# Design review: a nanobody against a mycobacterial DUF3887 protein

The target was a DUF3887 domain-containing protein from Mycobacteriaceae, possibly a single domain of the full protein.

Target sequence: MNTNPLPGAGELAGTVIADLAHGRWAEVSARFDDTMRDRLTDEGLAQAWAHIVGLAGAYESHGDTEAVRAGDFTTTNTPLSFEAGDFVARITFRDDRTVAGLYILDPLVAGSSSTSTTL

Starting nanobody (VHH): EVQLVESGGGVVQPGGSLRLSCAASGFTISKYFMYWYRQAAGIERELIASIYRYDYSLYVKSVKGRFTISRDNSENTMYLQMNSLRAEDTGLYYCAKRKRRKKKKLPKPGKVKYYWGQGTLVTVSS

Computed backbone of the complex, before any changes:
Amino acid sequence: MNTNPLPGAGELAGTVIADLAHGRWAEVSARFDDTMRDRLTDEGLAQAWAHIVGLAGAYESHGDTEAVRAGDFTTTNTPLSFEAGDFVARITFRDDRTVAGLYILDPLVAGSSSTSTTL
Amino acid sequence: EVQLVESGGGVVQPGGSLRLSCAASGFTISKYFMYWYRQAAGIERELIASIYRYDYSLYVKSVKGRFTISRDNSENTMYLQMNSLRAEDTGLYYCAKRKRRKKKKLPKPGKVKYYWGQGTLVTVSS
């Protein structure tokens, strides 16, 4: 049983975040697995990001990614800094390096194992 | 100069209510996320509530449904209404605002740099 995170998961997460921050929605969705592609369109990505910017102002930077193996997935958590406050990007990768999950979470929610909220 | 001053703490019986205030100066409170933390003796500060621009709010499970974070932008003041108080709510309560950061690494989730007030003590006892 493999207990190690996907090699390079932190850099993958950083690339996805950079694409979100620059409005490169097609680049983000090109990394999606089939389930994510059905769940979240480029329009949905643009609307979700616009909601976050409306709440928090301009995106500034991201911090170091933590990556943890969870079965066949690698879950990454990357702190995000915006003008008004902070969030956490939670991006889940399959071993084939596709994105199986993408959430932007309040740090309070990201620190809770039982709650998941997408903004 | 950013300043945060908490007030409204006191001694209250279980089941009682208190309203905490956080008077802010040096910035416009409506432009930033604001937070309430609490700290029991011998324990790290715990984030318990967040309020975003346009007053969207979130709570830790232990206080959800009992506490309400709000703000009055005309008075530049944030509030925490605490109802159905329990002994476990005893502690020092702080309001907080994120310190501005440059492009560098951020701390892990739940650990950010803040401006803090001095804290206001809430004691829930029979």

The site combined a turn and strand at target A84 to F87, helical L55 and A56, the segment from D106 to L108, and a strand carrying E60 and S61. Numbering is sequential along each chain and follows no antibody scheme. All structures and effects on binding were computed, and none was measured.

## 1. R98Q

R98Q, in CDR3, was predicted to bind far better than the start. Arginine had formed salt bridges with target E60 and D86 and hydrogen bonds to S81 and the backbone of F82 and E83. Glutamine gave these up, stayed against target G85 and D86, and hydrogen-bonded to the D86 backbone.

The pose also shifted: binder Y35 gained a hydrogen bond to target D106 and binder Y37 reached target L108, while binder F33 left target L55. The smaller side chain may have allowed a better overall fit. R98Q was carried forward.

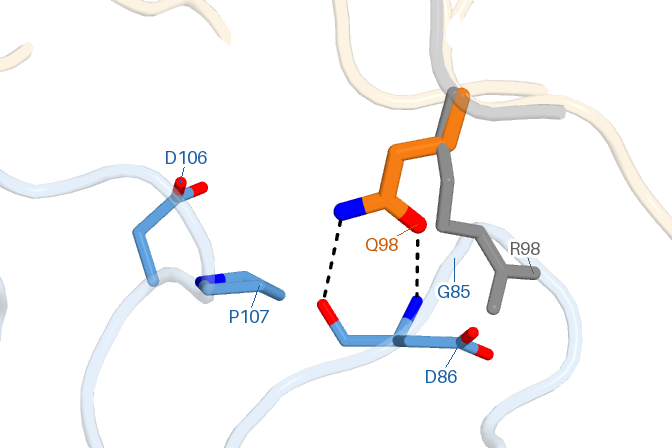
R98Q near target G85, D86, D106 and P107 (blue), with the old side chain gray, the new one orange and the old binder laid onto the new pose. The close-ups each come from a single predicted structure, whose polar contacts are dashed; the discussion ignores those that don't recur across predictions.

## 2. P107K+P109F

With P107K+P109F in CDR3, predicted binding was essentially unchanged. Binder position 107 traded a marginal contact with target P79 for equally faint ones with G63 and D64. At 109, phenylalanine kept target E66 and P79, lost N77 and T78, and added a backbone hydrogen bond to D64. Gains and losses may have cancelled, and neither change was kept.

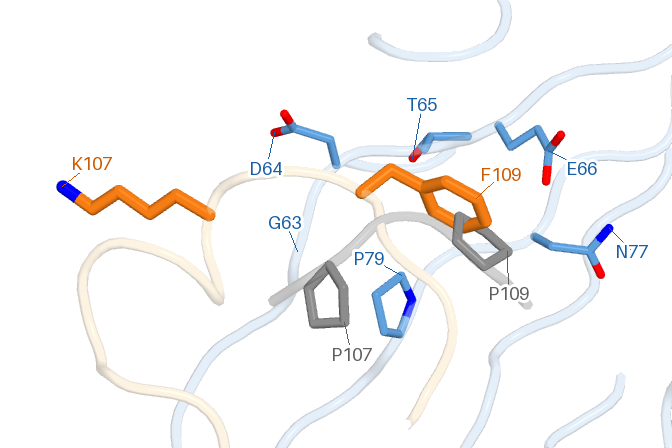
P107K+P109F near target G63, D64, E66 and P79, with the old binder superposed on the new pose.

## 3. V112N

The CDR3 change V112N was expected to reduce affinity. Valine had rested against target P107, whereas asparagine found no stable partner. A polar amide probably suited this nonpolar surface less well, and valine stayed.

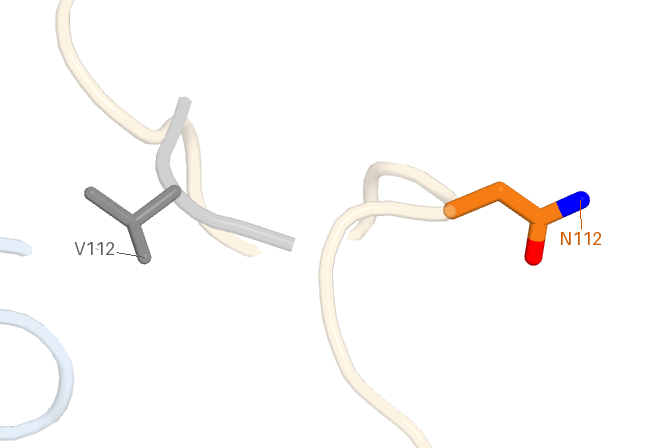
V112N, with the old binder laid onto the new pose and no target residue near enough to draw.

## 4. Y32K+F33W

Y32K+F33W, in CDR1, came out far behind in the prediction. Binder Y32 had lain against target A84, while F33 contacted target A56 and A84 to F87 and shared a backbone hydrogen bond with A84. The variant could not be placed reliably, so its contacts were unknown. The added charge or the larger ring could have been responsible, and both were dropped.

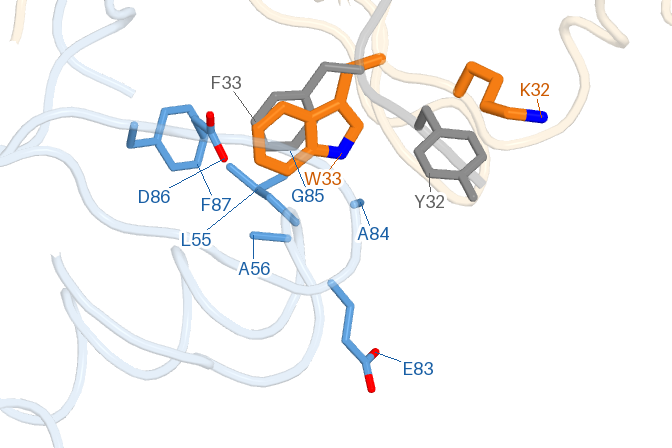
Y32K+F33W beside target L55, A56 and E83 to F87.

## 5. F33D+K104A

F33D+K104A was predicted to be severely damaging and was discarded. Binder K104, in CDR3, had held no persistent contact, unlike F33, and the new model gave no trustworthy binding position. Placing a carboxylate beside target A56 and F87 was the likelier cause, although the pair did not isolate it.

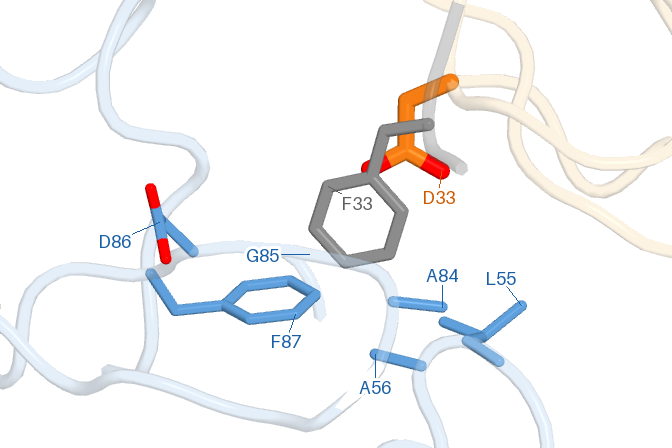
F33D beside target L55, A56 and A84 to F87.

## 6. K31N+F33V

The CDR1 pair K31N+F33V was predicted to bind far worse than the best design so far. Binder K31 had only grazed target A84, so there seemed more to lose at F33. The pose was again too uncertain to interpret, and neither change was retained.

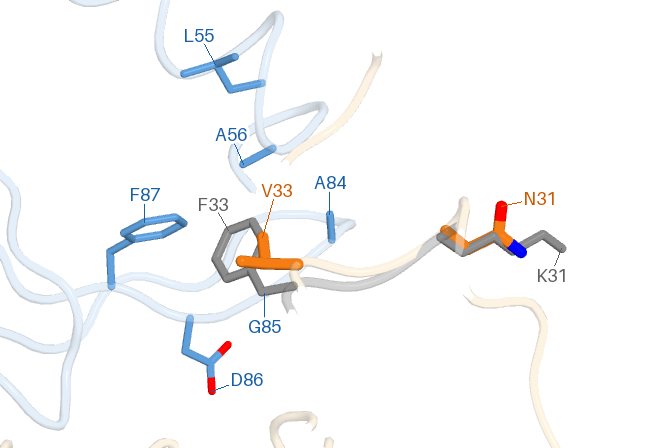
K31N+F33V with target L55, A56 and A84 to F87.

## 7. F33V

With F33V alone, predicted binding was greatly reduced. Valine preserved the backbone hydrogen bond and contact with target A84 but no longer reached A56, G85, D86 or F87. Binder R53 and V112 also lost target G57 and P107, respectively. The backbone bond apparently could not compensate for the missing ring, and this change alone could account for the previous result. F33 was kept.

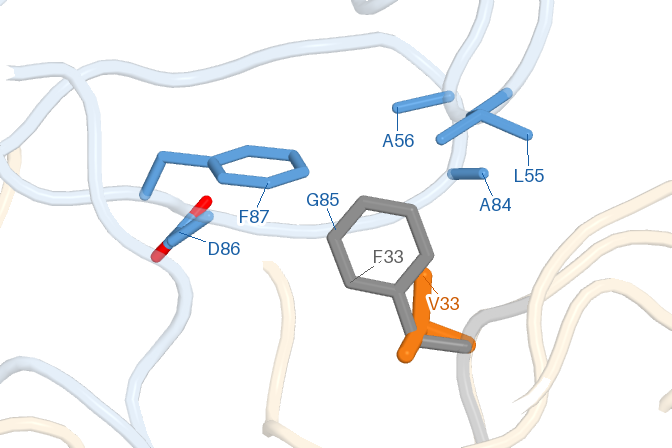
F33V facing target A56 and A84 to F87.

## 8. P107A

P107A was predicted to be tolerated, with no clear gain, and was not adopted. Alanine, like proline, only brushed target P79, suggesting that the rigid ring mattered little in this design. Binder Q98 lost contact with target G85 at no evident cost.

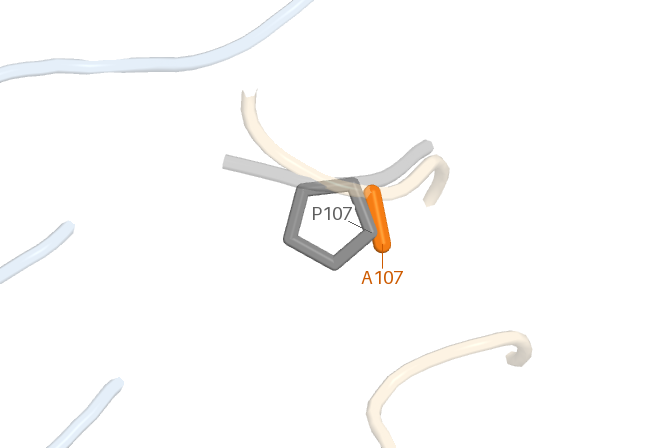
P107A, with no target residue within drawing distance.

## 9. F33V+Y54G

F33V+Y54G was expected to reduce affinity sharply. Valine retained only the backbone hydrogen bond to target A84, and glycine in CDR2 lost the tyrosine's faint contact with target G54. Binder Q98 and R100 also parted from target G85. Since F33V was already very damaging in the prediction, little could be inferred about Y54G. The pair was set aside.

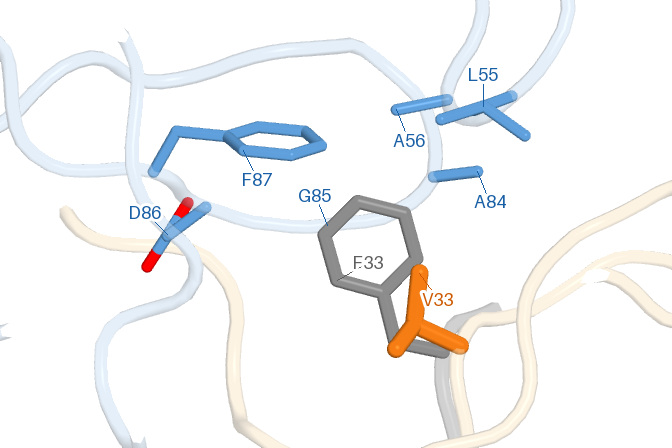
F33V alongside target L55, A56 and A84 to F87.

## 10. Y56I

Y56I, in CDR2, came out behind in the prediction and was not kept. Tyrosine had spanned target H51 and L55, a helical turn apart, while isoleucine reached only L55. Binder Q98 also lost target G85. Hydrophobic character alone seemed insufficient without the ring's reach.

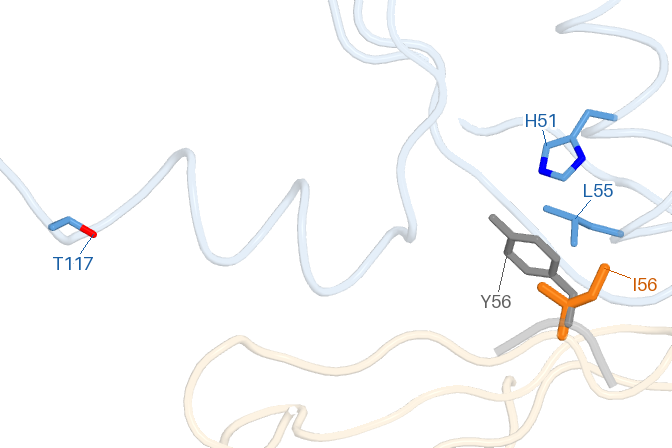
Y56I near target H51, L55 and T117.

## 11. Y56T

Y56T was predicted to bind worse than the best design so far. The smaller, more polar threonine also kept target L55 and lost H51, this time with no losses elsewhere. That shared pattern pointed to the H51 contact as the tyrosine's likely advantage, and Y56 remained.

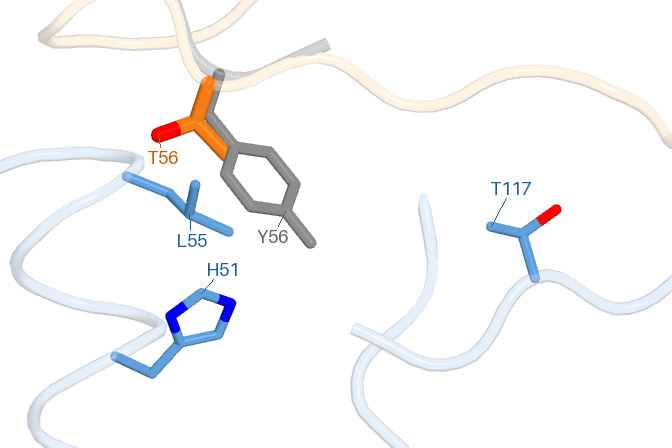
Y56T near target H51, L55 and T117.

## 12. Y54R

Y54R, in CDR2, was expected to enhance affinity. Arginine settled against target G54, which tyrosine had scarcely reached. Binder L47, Y52 and V60 gained contacts with target V109, D106 and S114, respectively, while binder R53 lost target G57 and V112 lost target P107. The new arginine formed no salt bridge, so the benefit may have come from closer packing, including along the framework. Y54R joined R98Q in the best design so far.

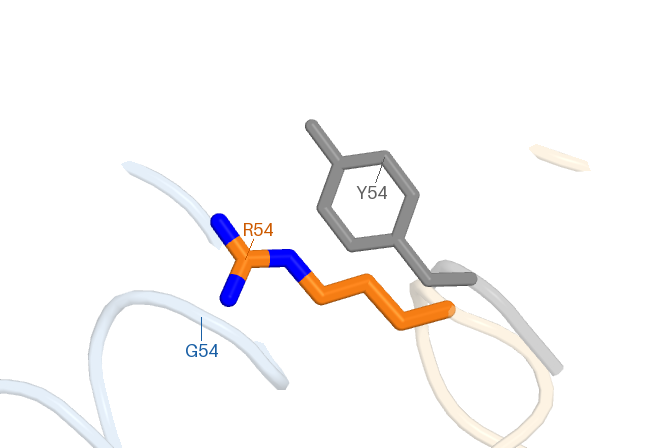
Y54R beside target G54.

## 13. F33Y

F33Y was predicted to bind far worse, and phenylalanine was retained. Tyrosine kept all the contacts at this position and added a hydrogen bond to the target G85 backbone. Elsewhere, binder L47 and V60 lost target V109 and S114, while binder R53, P109 and V112 gained contacts. The local contacts did not explain so large a decline, though accommodating the hydroxyl may have disturbed the wider fit.

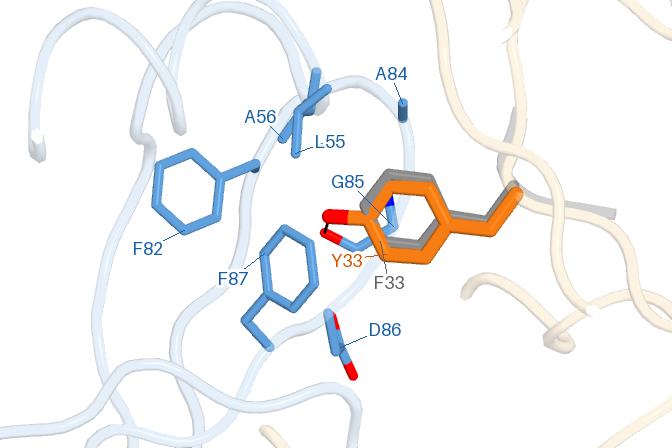
F33Y among target L55, A56, F82 and A84 to F87.

## 14. L106K+Y114L

With L106K+Y114L in CDR3, predicted binding was improved. Binder L106 had covered target H62, G63 and P79 to S81, whereas lysine only skimmed S61 to G63. Leucine at 114 maintained the tyrosine's contact with target L108.

Binder R101 gained a hydrogen bond to target S81, and binder P107 and Y52 reached target H62 and L119, respectively, although binder R100 lost its salt bridge with target E60. The loop may have settled more favorably, but neither change could be credited alone. Both were carried forward.

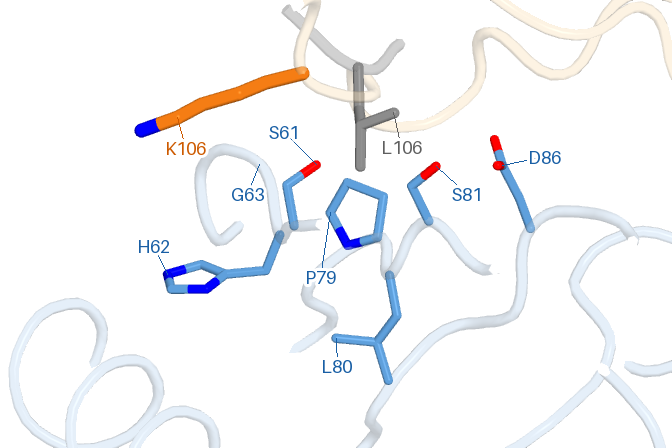
L106K near target S61 to G63, P79 to S81 and D86.

## 15. L58E+P107K

L58E+P107K left predicted binding about the same and was not adopted. In CDR2, glutamate exchanged the leucine's contacts with target V109 and T117 for S116. Lysine at 107 abandoned the proline's contacts with target H62, G63 and P79 to S81. Meanwhile, binder K108 formed a salt bridge with target D64, and binder P109 moved from target E66 to H62 and G63, possibly offsetting those losses.

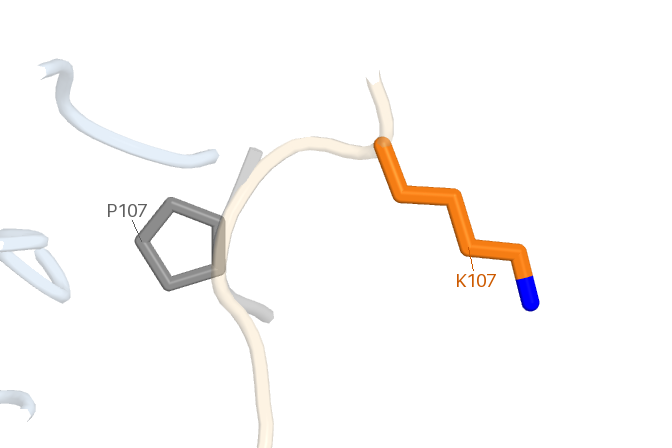
P107K, with the old binder superposed on the new pose and no target residue close enough to show.

## The best design and what the target favored

The best design overall was variant 14, carrying Y54R+R98Q+L106K+Y114L. It was predicted to bind far better than the start, with a confidently modelled interface.

Final sequence: EVQLVESGGGVVQPGGSLRLSCAASGFTISKYFMYWYRQAAGIERELIASIYRRDYSLYVKSVKGRFTISRDNSENTMYLQMNSLRAEDTGLYYCAKQKRRKKKKKPKPGKVKLYWGQGTLVTVSS

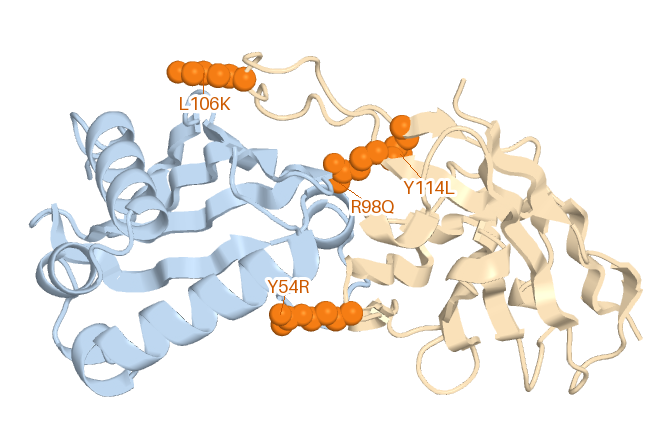
The final complex, with the target pale blue, the binder pale orange and side chains that differ from the start shown as orange spheres.

The predictions most clearly favored phenylalanine at binder position 33, against target A56 and A84 to F87. They also preferred tyrosine at 56 to span target H51 and L55, arginine over tyrosine at 54, glutamine over arginine at 98, and nonpolar valine over asparagine at 112. K106 and L114 were favored as a pair. In the final model, binder Y35 and Y52 hydrogen-bonded to target D106, R53 paired with target E83, and R100 and R101 paired with target D86, though none of these positions was varied.

The predictions argued against replacing F33, even with tyrosine, shortening Y56 or introducing an amide at 112. Binder position 107 was permissive, as were 58 and 109 in the pairs tried, but none offered a gain. Extra salt bridges or hydrogen bonds at a single position were a poor guide to predicted affinity, which appeared to depend more on how the whole nanobody sat on the target.